Client: My target is a YciI family protein with this sequence: MRFMVIVPANKDTEAGILPTAEELAEMGKFNEELAKAGVMLAGEGLHPSSKGARIRFSGTKRTVIDGPFTESKELVAGFWIIQTKSKEEAIEWMKRAPLFDGGVELELRQVFEASDFGDDASKELKKNEERMDGRLAENARRGP

The starting design is a 64-residue minibinder: LAWLLARASMLRTLIAGQEEALRDNGELGPEERRDIQRAIDRSIVNLAATEREIEEERERQRRQ

In silico complex, binder last:
């Protein structure tokens, strides 16, 4: 099972305040533990919404709305993609995150698998995954 | 420049940990191993891109 773990933005992250070197080192150690356990698949921090945009779709219409999104309360500052046997295991891993400040709340959301779709859509998703895996592996072997 | 170097270091640490998991964690099933290998392959590509950005930034700083 794969989960997206969402780190909510706050006043500090939206202001562009970066973690300290000590905070980054503690998070790096936690991420290393996740990786060695085979749990961590991806993880990134995000810039403030002032560096972002929204693309609004309506029929054939495409509208770009630049950040910041000061009226939005559900902005994201970072995420992981993790792999565990269950949601309960994912929760136990993420309880170990070095997030000691009050008011931090991680949100865990389960990622779709091909098996979550109908038979025809699942077959197309698996074909696309195999093609993309082959392309990605080729790119990784070639290096820079 | 400092951020790019930190990112490259993080990607190397992630790859090394994921490779260790593939070697040493006997509880990983076939699907989990495939997902880890995909993550390794993505990180290798991202690391190569980050290393190019580092060299471009070093070259740009030399011109100044």

Where does it sit?

Consultant: Its first helix lies against target Glu32, Ala35, Lys36 and Met40. Its second crosses target strand residues Leu41 and Gln83 and follows the helix bearing Asp133, Leu136 and Ala140. All structures and outcomes here are computed predictions, with nothing measured in a lab.

Client: The opening round is D41Y/R42I. Binder Asp41 touches target Leu136, Ala137 and Ala140, and binder Arg42 also meets that leucine.

Consultant: Predicted affinity is about the same, so the starting design remains the parent, the design that edits build on. Both replacements keep those partners.

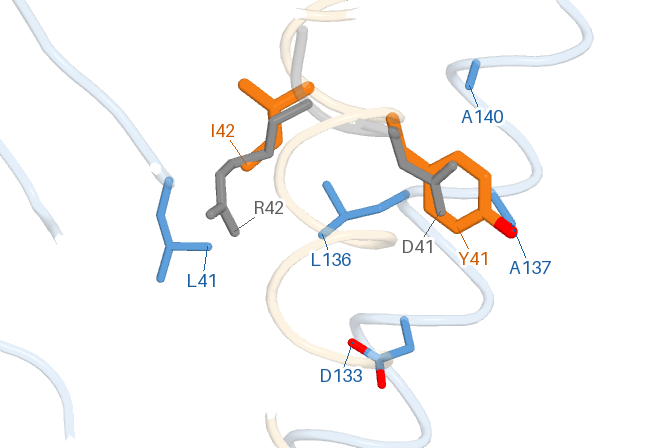
D41Y/R42I near target Leu136, Ala137 and Ala140, with old side chains gray, new ones orange and target residues blue. Here and below, any dashes link polar atoms that lie close in one sampled model; the text counts only contacts that most of the models share.

Client: What about R7L? Binder Arg7 forms a salt bridge with target Glu44.

Consultant: Predicted affinity falls, and the edit is dropped. Leu7 finds no lasting partner. The lost bridge need not be the cause, since a greasy side chain may itself suit this polar spot poorly.

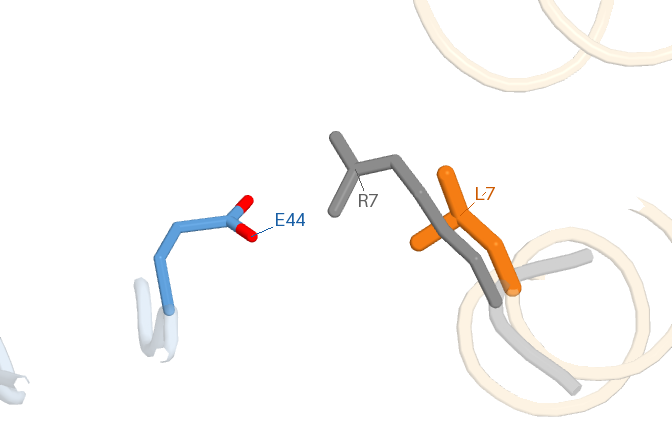
R7L beside target Glu44.

Client: R38K changes the arginine paired with target Asp133.

Consultant: Predicted affinity holds level, and the parent stays. Lysine keeps the salt bridge, so either positive side chain seems to serve.

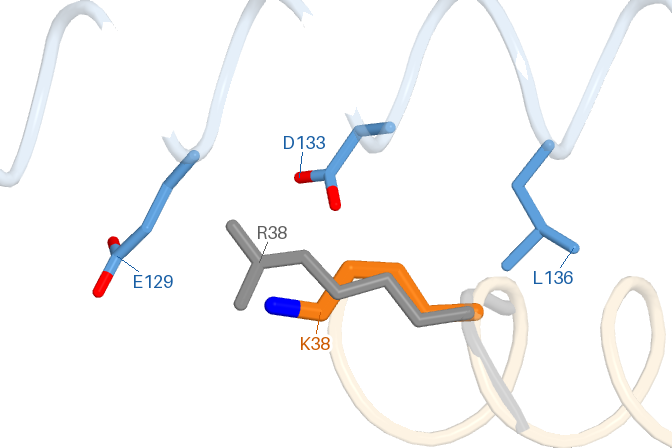
R38K near target Glu129, Asp133 and Leu136.

Client: And D35R, where the aspartate rests against target Leu41?

Consultant: Predicted affinity rises, making this the parent. Binder Arg35 touches target Arg2, Leu41 and Gln83 and forms a salt bridge with target Glu113. Removing a negative charge near that glutamate may matter as much as the new contacts, which bring two arginines close.

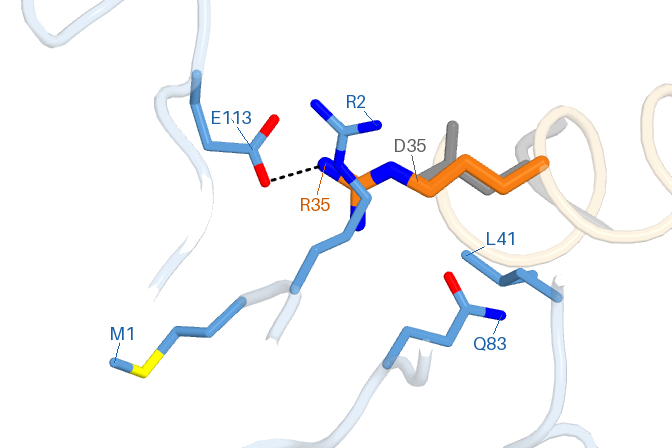
D35R among target Arg2, Leu41, Gln83 and Glu113.

Client: In R42V/N46Y, the arginine leans on target Leu136 and the asparagine grazes target Glu44.

Consultant: There is little change in predicted affinity, so neither is kept. Each new side chain makes much the same contact as the old.

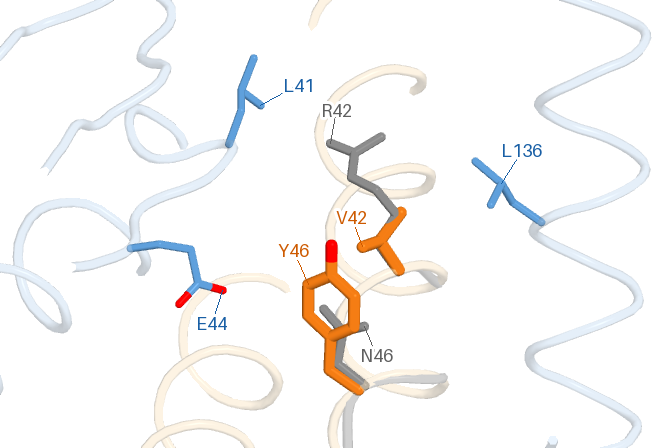
R42V/N46Y near target Leu41, Glu44 and Leu136.

Client: How does L28P/A48I fare? The binder's loop leucine skims target Gly38, and its alanine meets target Pro144.

Consultant: Predicted affinity is lower. Binder Pro28 has no stable contact, and Ile48 meets target Gly143. Binder Asn25 loses its hydrogen bond to the target's Ala37 backbone, and binder Glu32 its salt bridge to target Lys85. Proline may reshape the loop, but either edit could be responsible.

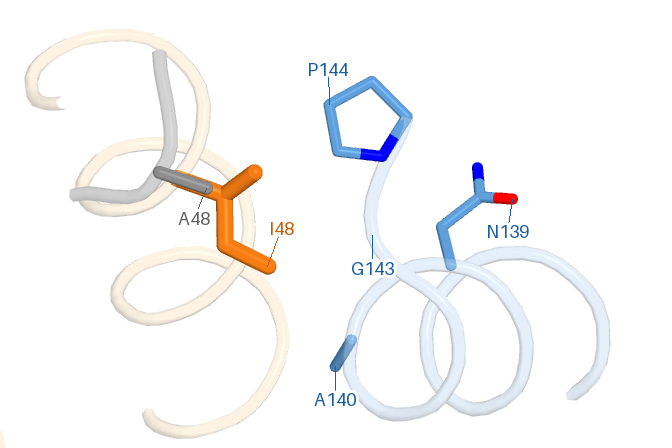
A48I near target Gly143 and Pro144.

Client: Q18H replaces a glutamine that touches target Ala35 and hydrogen-bonds to the target's Met40 backbone.

Consultant: Predicted affinity hardly moves, leaving the parent in place. Histidine reproduces both interactions, which probably explains the tolerance.

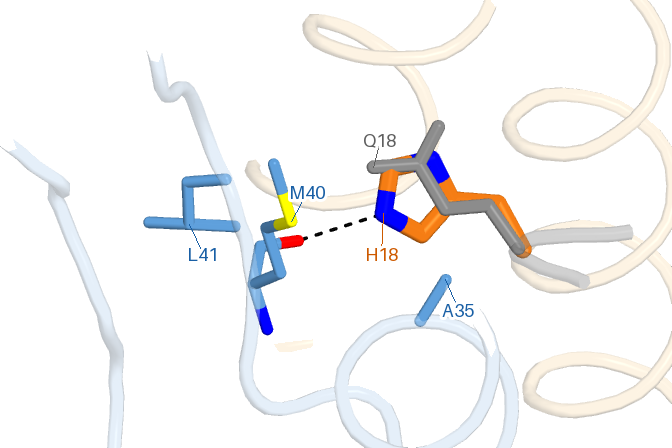
Q18H beside target Ala35 and Met40.

Client: What of L1D/G17A? Binder Leu1 has no regular partner, while Gly17 just brushes target Ala35 and Lys36.

Consultant: Predicted affinity is higher, and both edits join D35R in the parent. Binder Ala17 settles against target Ala35, while Asp1 stays off the interface. Alanine plausibly fills a small gap and steadies the helix, though its effect isn't separated from that of L1D.

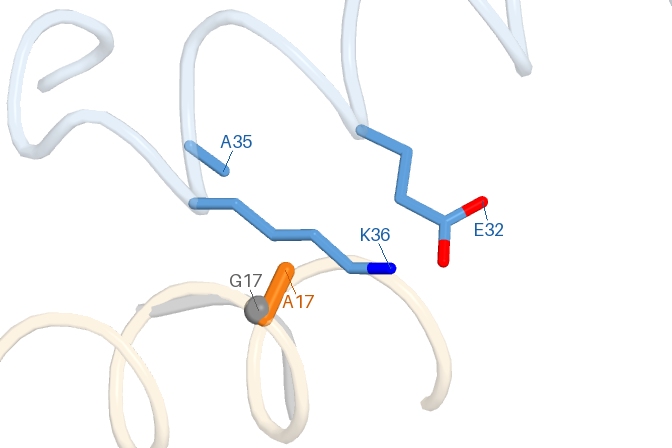
G17A near target Glu32, Ala35 and Lys36.

Client: A21Q alters an alanine lying against target Lys36.

Consultant: Predicted affinity falls sharply. Binder Gln21 touches target Lys36, Ala37 and Gly38 and hydrogen-bonds to that lysine's backbone. However, binder Glu20 loses target Lys36, and binder Asn25 loses its bond to target Ala37. The longer side chain seems to displace its neighbours, so added contacts can come at a net cost.

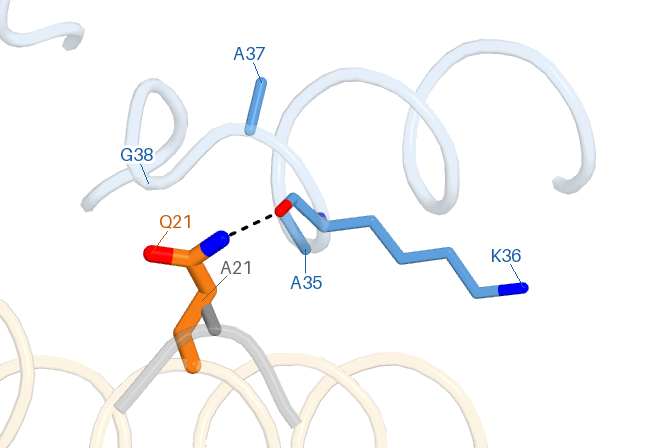
A21Q beside target Lys36, Ala37 and Gly38.

Client: In R34M/D41I, the arginine only grazes target Asp133, and the aspartate lies on target Leu136, Ala137 and Ala140.

Consultant: This pair has lower predicted affinity than the parent. Binder Met34 has no stable partner, and Ile41 retains only target Leu136. Branched isoleucine may fit that helix face poorly, although the lost positive charge could also matter.

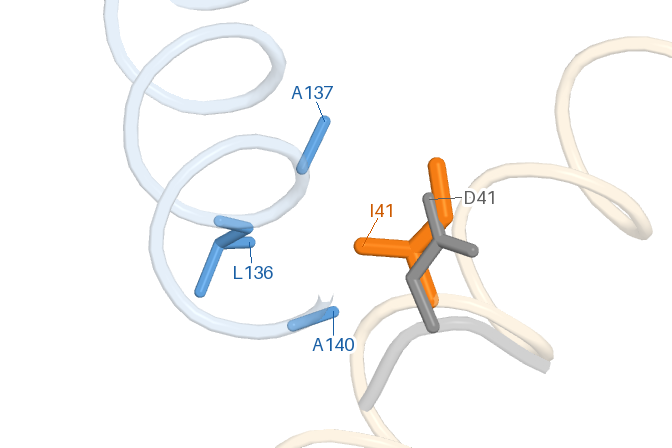
D41I near target Leu136, Ala137 and Ala140.

Client: And L14M/I36T? The leucine contacts target Met40, the isoleucine target Gly38.

Consultant: Predicted affinity stays about level, so the parent stands. Binder Met14 reaches target Asn31 and Ala35 as well as Met40, while Thr36 trades its packing for a hydrogen bond to target Gln83. The edits could be neutral or could offset each other.

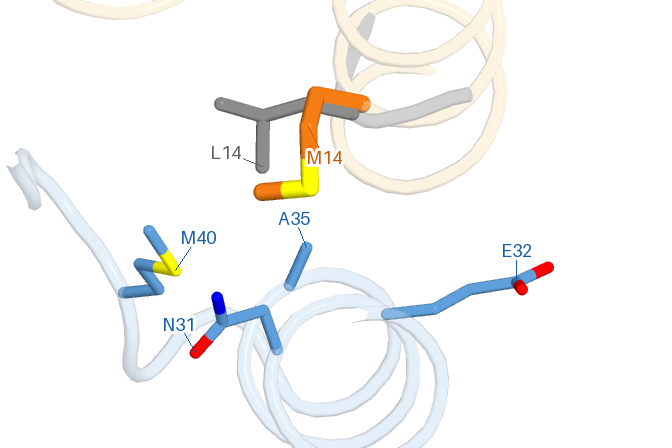
L14M among target Asn31, Ala35 and Met40.

Client: What does D41Y do alone, where aspartate meets target Leu136, Ala137 and Ala140?

Consultant: It leaves predicted affinity essentially unchanged and isn't kept. Tyrosine covers the same residues, so its ring apparently adds little.

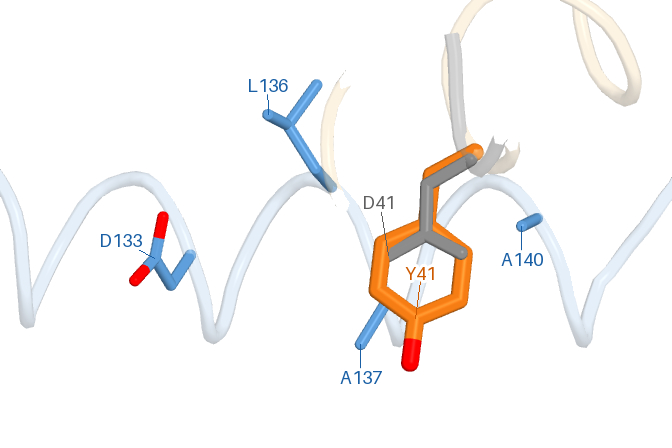
D41Y beside target Leu136, Ala137 and Ala140.

Client: A17R/A21V replaces the alanines touching target Ala35 and Lys36, respectively.

Consultant: Here predicted affinity falls. Binder Arg17 gains a salt bridge with target Glu32, and Val21 touches target Lys36 and Gly38. Yet binder Gln18 leaves target Ala35, and binder Glu20 and Asn25 lose their contacts as with A21Q. Crowding is a likely cause, from either edit or both.

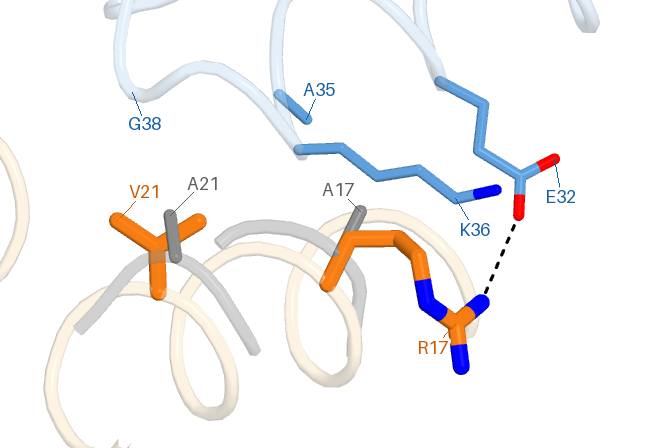
A17R/A21V near target Glu32, Ala35, Lys36 and Gly38.

Client: What about R35N/D41Y? The arginine contacts target Arg2, Leu41, Gln83 and Glu113, and the aspartate the target's Leu136 patch.

Consultant: Predicted affinity is similar, and the parent is retained. Binder Asn35 touches target Leu41 and hydrogen-bonds to target Gln83, while Tyr41 keeps its patch. The salt bridge to target Glu113 therefore looks dispensable.

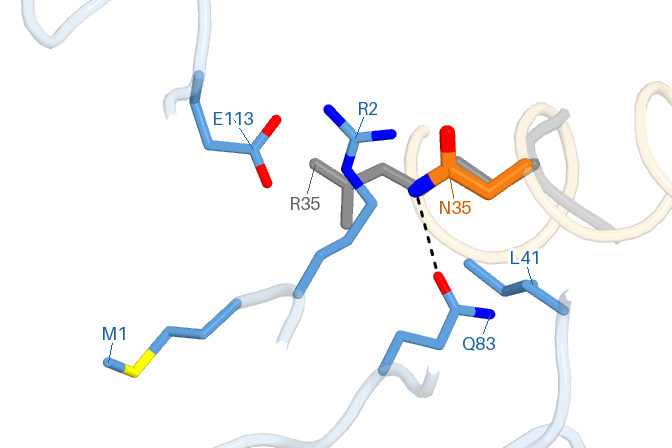
R35N among target Arg2, Leu41, Gln83 and Glu113.

Client: A21S returns to the alanine against target Lys36.

Consultant: Predicted affinity is steady, and alanine stays. Serine keeps that contact without dislodging its neighbours, supporting the idea that this position needs something small.

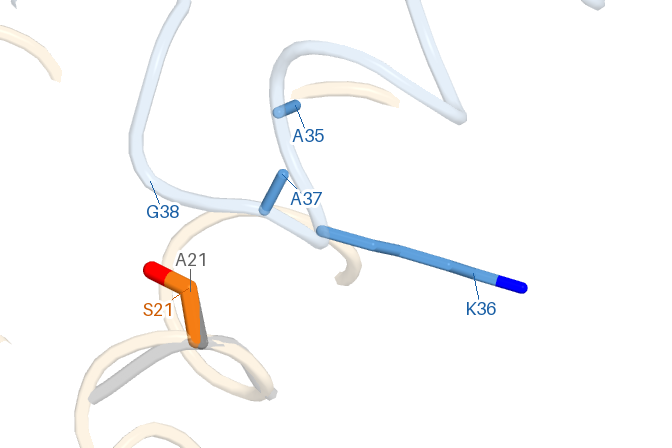
A21S beside target Lys36, Ala37 and Gly38.

Client: And R7N, at the arginine paired with target Glu44?

Consultant: No real shift in predicted affinity follows, and the edit isn't adopted. Like leucine, asparagine makes no lasting contact. That suggests polarity matters more here than the salt bridge, though contacts alone don't explain the difference.

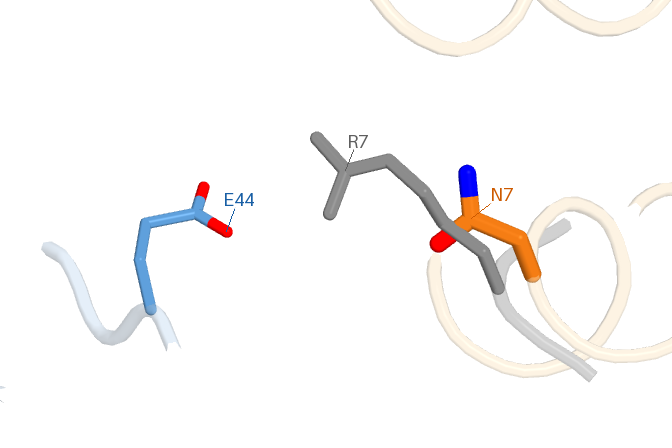
R7N beside target Glu44.

Client: In E27Q/R35W, the glutamate lightly touches target Lys85, and the arginine meets target Arg2, Leu41, Gln83 and Glu113.

Consultant: Predicted affinity roughly matches the parent's, so neither carries forward. Binder Gln27 hydrogen-bonds through its backbone to target Lys85, and Trp35 lies against target Arg2, Leu41 and Glu129. Very different side chains seem acceptable at binder position 35, which fits the earlier gain coming from removing aspartate.

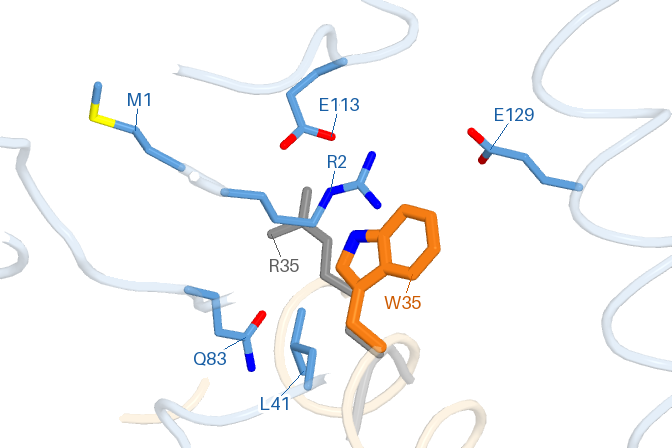
R35W near target Arg2, Leu41 and Glu129.

Client: How about L14M/Q18H? The leucine touches target Met40, while the glutamine bonds to that residue's backbone and touches target Ala35.

Consultant: Predicted affinity rises, and this becomes the parent. Binder Met14 adds target Asn31 and Ala35, His18 preserves glutamine's interactions, and binder Ala17 now also meets target Lys36. Flexible methionine may fit better with histidine one helical turn away. Neither edit brought a gain in its earlier round, so the credit goes to the pair.

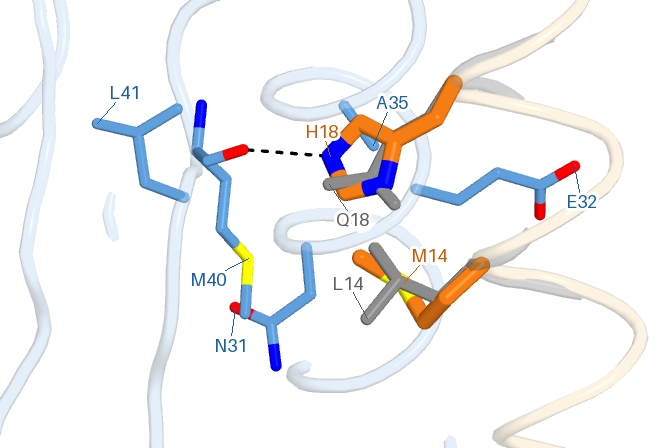
L14M/Q18H among target Asn31, Ala35 and Met40.

Client: Which design is best overall?

Consultant: That one, carrying L1D/L14M/G17A/Q18H/D35R, with predicted affinity far higher than the start's. Its sequence is: DAWLLARASMLRTMIAAHEEALRDNGELGPEERRRIQRAIDRSIVNLAATEREIEEERERQRRQ

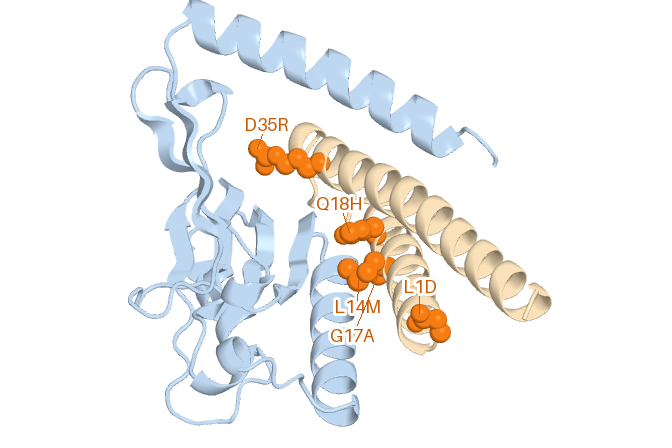
The final complex, with the target pale blue, the binder pale orange and side chains differing from the start as orange spheres.

Client: So what does this target want from a binder?

Consultant: The predictions favor a close fit around target Ala35, Lys36 and Met40. On the binder, that means a flexible hydrophobic Met14 paired with a hydrogen-bonding His18, alanine at 17, and alanine or serine at 21. Binder position 35, over target Leu41, favors moving away from aspartate: arginine raises predicted affinity, and asparagine and tryptophan appear comparable within paired edits.

Binder position 38 pairs with target Asp133 as either arginine or lysine, and position 41 accepts aspartate or tyrosine. Binder Asn25 and Glu32 supply polar links that look worth preserving, although neither is edited directly. The predictions argue against leucine at binder position 7, the pairs L28P/A48I, R34M/D41I and A17R/A21V, and above all a side chain as long as glutamine at 21.